The target is an XRE family transcriptional regulator from Actinomycetes, or possibly one domain of it.

Target sequence: MTDAHARNLDLQRQWYGEPLGDRFRRLLDRLGQSQAQLAGVLGLSAPMLSQLMSGQRAKISNPAVLSRLLQLEAMVGEPGWDALSRTEQERRIEAVRAARQTTLTVDQAKHPGAEPAAAADPVAIIQSLLRDLASASELEDAARLLAAHHPDLAEALRVLGAGRTQDARAYYAKLTARR

The site is mostly helical. It includes target W15 and Y16, the stretch from P63 to A74, and a leucine-rich region between P122 and R179.

The starting design is a three-helix minibinder of 66 residues: SSERRARRIATIIGYFLFFLSQPEDEAEPALIKAMMRAKNDLELQQAVIIGYYLYIDVRAANDDDQ

Folding the sequences together gives this model.
């Protein structure tokens, strides 16, 4: 194990609470699957999974993969997992693999409903996403719910979600200038 | 319900702003920690992910500005 691998394992402990290899091996045992099968369920190549397990790679870069890992862990941790038939276990594992369609995934975040000119306009991207989620009145209601305890968040939601584009641009410029 | 939808949107924007507040090199570790805290709460996981990808798209647009 190189110094770089050891550092990556330490980062994994910091980020995930333990080395990913320990999590993956425990999960493989509970699922009754090979590493290649688990990689397919998670949406990783087998070499990528091996690199994460050894510490050659520090992190799971795709949050959808991390979400699937957490779902698999929760699934095998439910009471009754061991009592299911193998056929039923496999059906549930396949459901996790197949659940690539959600209301708002990476694909939804890249939704082509946003105009091509908006691809270089961060405010248009934000407005398009928020309008896909809710009406202007719903966004105003959410802002009111937040106003007493989170006034900065409430302002952001109102201005970015329900406000005029030029006000949203001014707000965004102010927000990013603080960096 | 409209209230539940509004809370989901507020959560998404909250995480988006949280990621914007991070130094650029700390945003991904912050995402990982937020996901680990969400555990098996799928709706919360999705809100965190959407907030993060909104941040990524916004960051990419900023980086491409001349």

None of these binders has been made or tested, so all structures and binding outcomes are predictions.

## Design 1

Q: What would you expect M36->A to do to binding strength, if anything?

A: Probably weaken it greatly. Binder M36, in helix 2, rests against target Y16 and L70, and the alanine variant has no reliable binding pose. A lone methyl group is likely too small to fill that hydrophobic space.

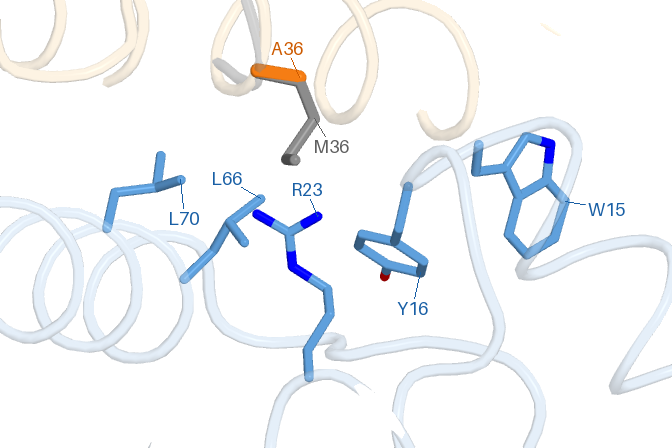
M36->A overlaid on the earlier pose, with the old side chain gray, the new one orange, and target residues including Y16 and L70 blue. Each close-up shows one of several predicted models, with close polar atoms joined by dashes; the text counts only contacts that most of the models share.

## Design 2

Q: I need a binder at least as good as the best design so far. Does F19->D with I32->H clear that bar?

A: No, it is predicted to fall far short. Binder I32 lies against target W15 and Y16, while binder F19 has no consistent target contact. The variant cannot be placed confidently. Polar histidine may suit the aromatic patch poorly, or aspartate may disturb helix 1.

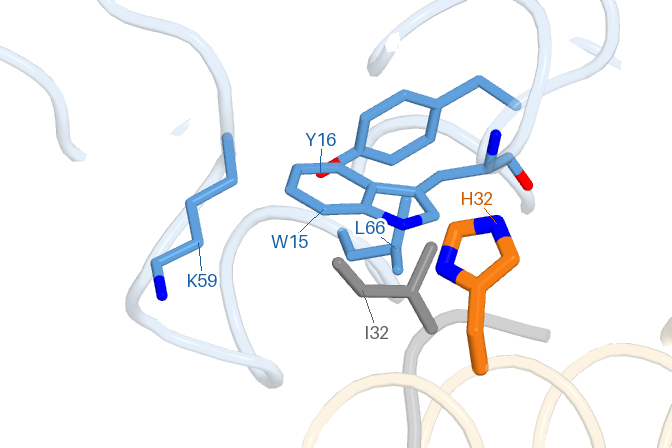
I32->H overlaid near target W15 and Y16.

## Design 3

Q: True or false: I32->E with Q46->E would outperform the best design so far.

A: False, it is predicted to underperform badly. Binder I32 meets target W15 and Y16, and binder Q46 touches target T102. With two glutamates, no convincing pose emerges. Burying a charge could be costly at either position.

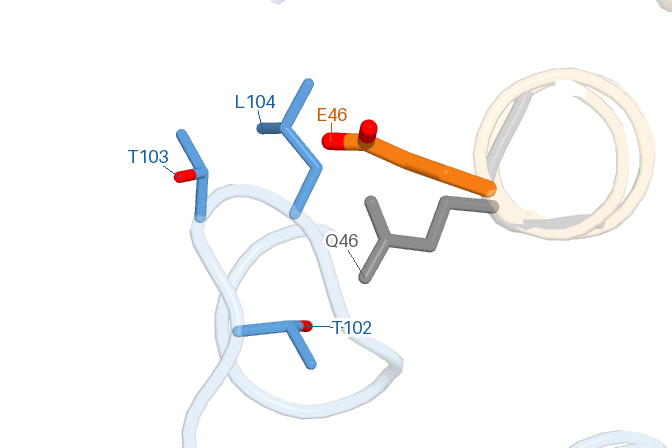
Q46->E overlaid near target T102, T103 and L104.

## Design 4

Q: Any binding benefit from F16->M with Q45->R?

A: None, the pair is a predicted liability. Binder M16 still touches target I126. Binder R45 keeps the hydrogen bond to target S67 but leans on L70 instead, and the binder shifts. The longer arginine may force that shift, though neither mutation is isolated.

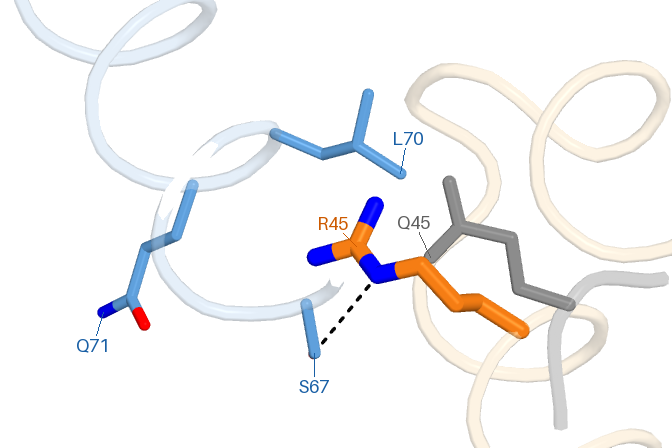
Q45->R beside target S67, L70 and Q71.

## Design 5

Q: How would you expect L20->W with Q45->Y to affect binding?

A: Probably weaken it severely. Binder L20 touches target L175 and forms a backbone hydrogen bond with R179, while binder Q45 hydrogen-bonds to target S67. The variant has no dependable pose, perhaps because one or both rings crowd the interface.

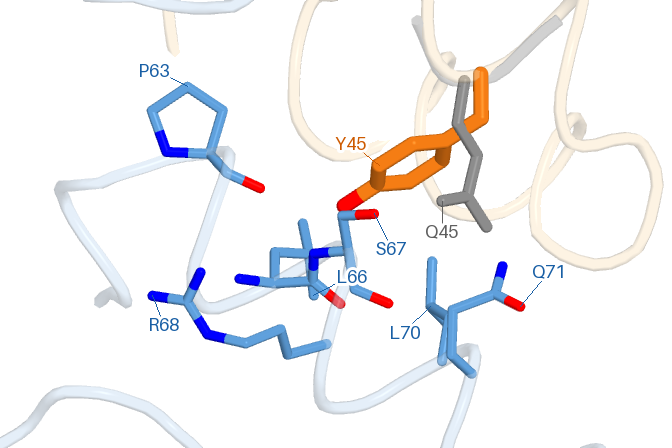
Q45->Y overlaid near target S67, L70 and Q71.

## Design 6

Q: Does I32->W with Y55->L at least match the best design so far?

A: No, its predicted binding is far weaker. Binder Y55 has no steady target partner, whereas binder I32 fits against target W15 and Y16. The variant's placement is uncertain. Tryptophan may be too bulky there, or losing the tyrosine may unsettle the binder's fold.

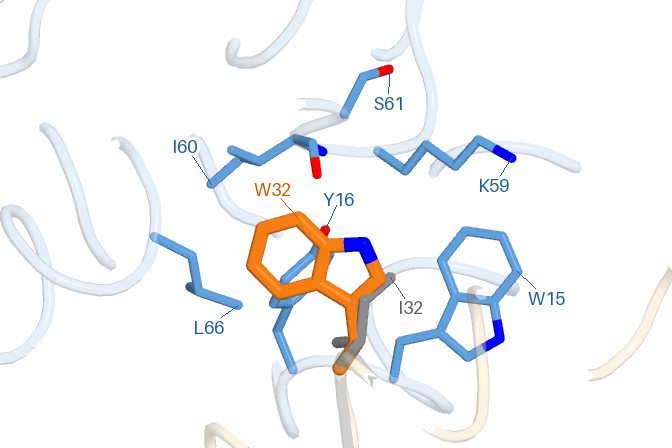
I32->W overlaid near target W15, Y16 and L66.

## Design 7

Q: True or false: Q45->M would bind better than the best design so far.

A: False, it is expected to bind less well. Methionine still touches target S67 but loses glutamine's hydrogen bond, which plausibly explains the drop. The bond is no guarantee, however, since design 4 retains it and also falls behind.

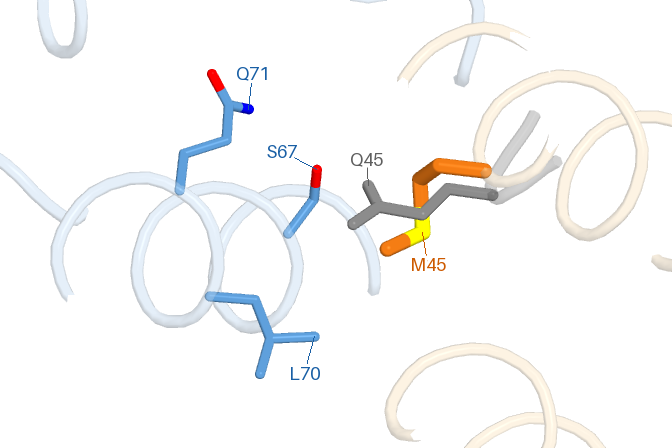
Q45->M beside target S67, L70 and Q71.

## Design 8

Q: Does binding gain anything from Q22->H with M36->R?

A: No, they are a large predicted liability. Binder Q22, in a loop, makes a backbone hydrogen bond with target R179, and binder M36 meets target Y16 and L70. The variant finds no trustworthy pose. A charge in methionine's hydrophobic niche is a likely cause, though the histidine may contribute.

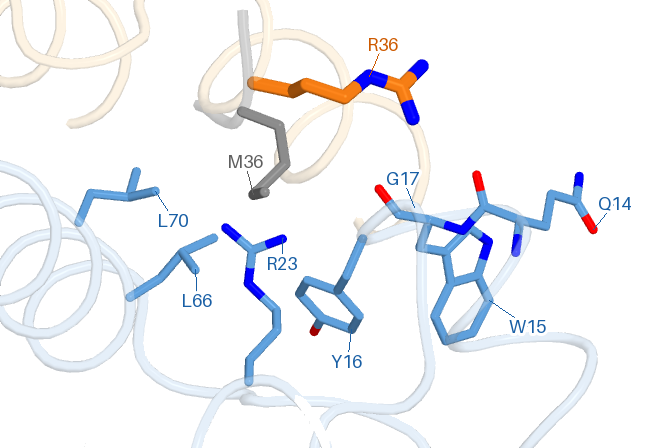
M36->R overlaid near target Y16, R23 and L70.

## Design 9

Q: What, if anything, should I9->M do to binding strength?

A: Probably nothing. Binder I9, in helix 1, contacts target A134 and L139. Methionine keeps both and adds L133, so extra contact alone is apparently not enough. The starting design remains the best so far.

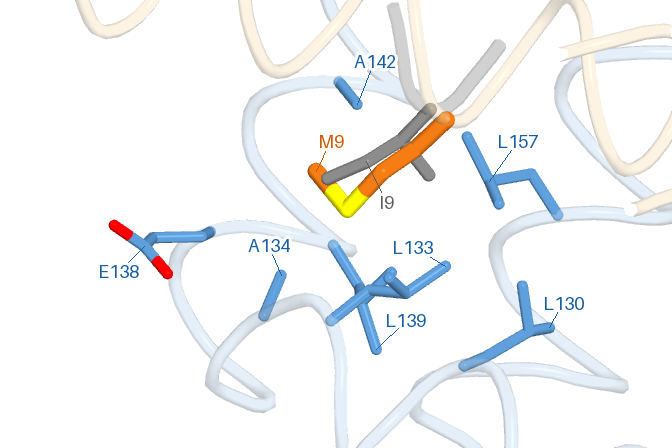
I9->M among target L133, A134 and L139.

## Design 10

Q: Is the variant with S21->T and N62->E at least as good as the best design so far?

A: Yes, and it is predicted to surpass it. Binder S21 has no steady contact, but threonine reaches target L175. In helix 3, binder E62 keeps asparagine's hydrogen bond to target Y172, lies against P122 and Y172, and adds a salt bridge with R179. Either the extra methyl or the charge pairing could explain the gain. Both mutations carry forward.

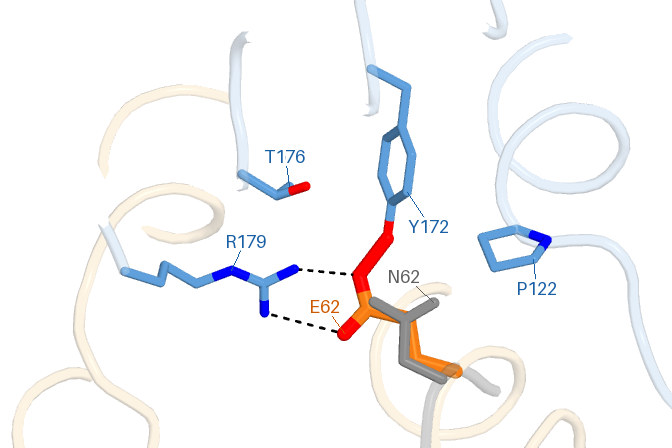
N62->E beside target P122, Y172 and R179.

## Design 11

Q: True or false: adding T11->S would beat the best design so far.

A: False, the two are predicted to tie. Neither side chain consistently touches the target from this helix 1 position, so the lost methyl seems unimportant. The binder keeps T11.

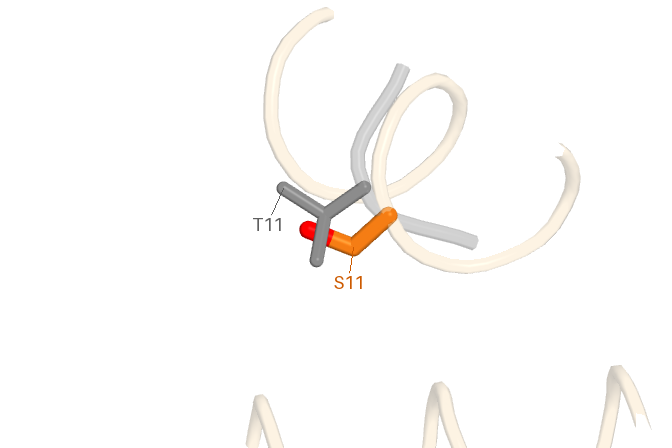
T11->S, with no target residue near enough to draw.

## Design 12

Q: Any binding benefit from I9->L?

A: Yes, a predicted benefit. In the best design so far, binder I9 touches target A134, E138 and A142. Leucine instead nestles among target L133, L139 and L157. Branching farther from the backbone, it may fit this leucine cluster better than isoleucine does, and more snugly than unbranched methionine. L9 carries forward.

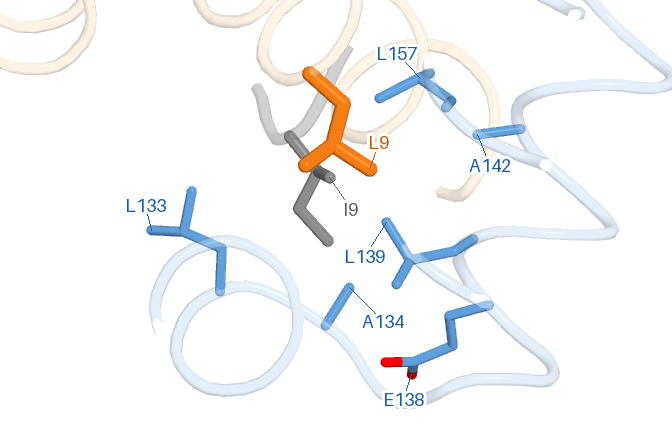
I9->L among target L133, L139 and L157.

## Design 13

Q: What effect on binding would you expect from L20->E with R59->P?

A: Probably a large weakening. Binder L20 now contacts target Y172, L175 and T176, and binder R59 touches target R179 despite their like charges. Neither replacement holds a steady contact, and the pose shifts. Glutamate likely suits leucine's niche poorly, and proline may disrupt helix 3.

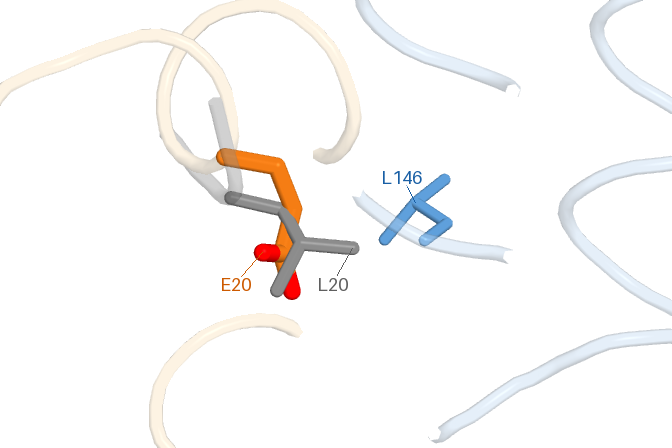
L20->E with target L146, the old binder overlaid on the new pose.

## Design 14

Q: Does L9->F with A10->I meet the bar set by the best design so far?

A: No, its modelled binding falls far short. Binder F9 keeps target L133 but exchanges L139 and L157 for A134. Binder A10 touches only target L146, while isoleucine also reaches A142 and L145. Two enlarged neighbours may keep helix 1 from seating properly.

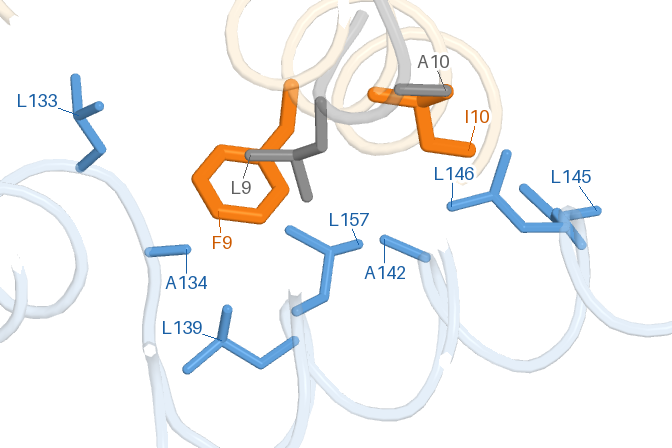
L9->F and A10->I near target L133, A142 and L146.

## Design 15

Q: True or false: M36->T would outperform the best design so far.

A: False, it is predicted to underperform. Binder M36 now spans target Y16, L66 and L70, and threonine holds none of them. Together with the alanine result, this suggests the position needs a long nonpolar side chain.

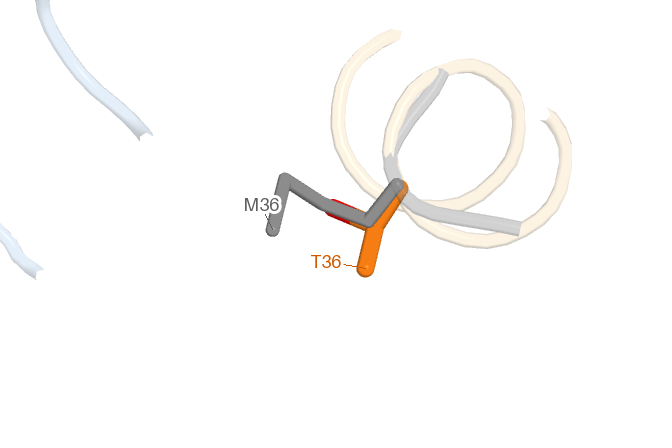
M36->T, the old binder overlaid on the new pose, with no target residue near enough to draw.

## Design 16

Q: Any binding benefit from L9->F alone?

A: None, it is a predicted liability. Phenylalanine retains target L133, L139 and L157 and adds A134 and A142, but binder R5, I12 and I13 lose their packing against target E138, L133 and L130, respectively. The ring may wedge its neighbours away. The loss is milder than in design 14, suggesting that A10->I adds harm there.

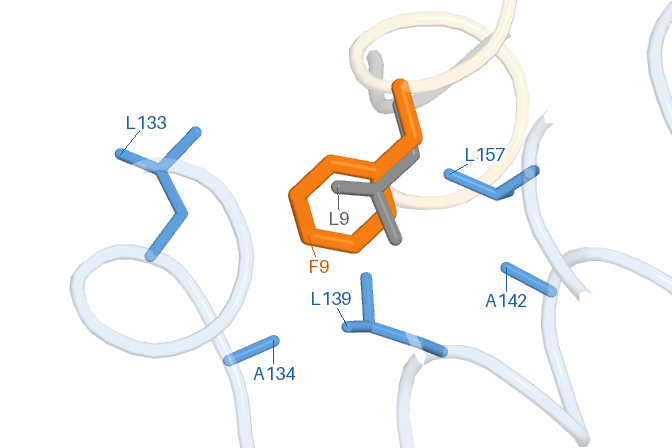
L9->F among target L133, L139 and L157.

## What this target wants

The best overall is design 12, which carries I9->L, S21->T and N62->E and is predicted to bind far better than the start.

Final sequence: SSERRARRLATIIGYFLFFLTQPEDEAEPALIKAMMRAKNDLELQQAVIIGYYLYIDVRAAEDDDQ

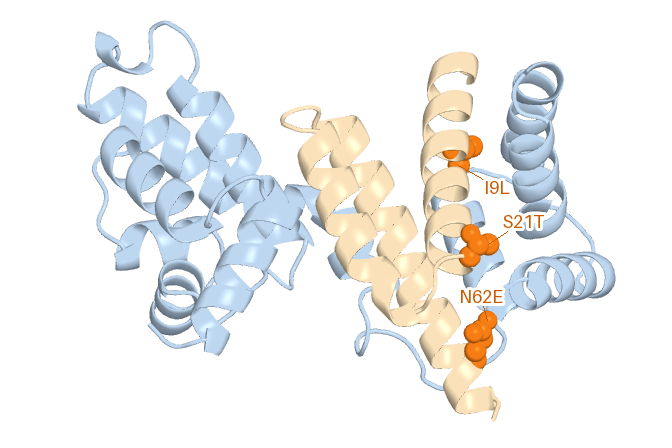
The final complex, with the target pale blue, the binder pale orange and the side chains changed from the start as orange spheres.

The predictions favor hydrophobic side chains of well-matched size. On binder helix 1, that means leucine at 9 for target L133, L139 and L157, a small residue at 10, and leucine at 20 against target Y172 and L175. On helix 2, they favor methionine at 36 reaching target Y16, L66 and L70, and isoleucine at 32 against W15 and Y16. The case for positions 20 and 32 is less certain, because they change only in pairs.

Helix 3 adds polar contacts: glutamine at 45 hydrogen-bonds to target S67, and glutamate at 62, favored together with threonine at 21, engages target Y172 and R179.

The predictions argue against shortening binder M36, putting phenylalanine at 9, or replacing Q45 with methionine. Paired mutations also caution against charges at 20, 32 or 36, large rings at 20, 32 or 45, and proline within helix 3.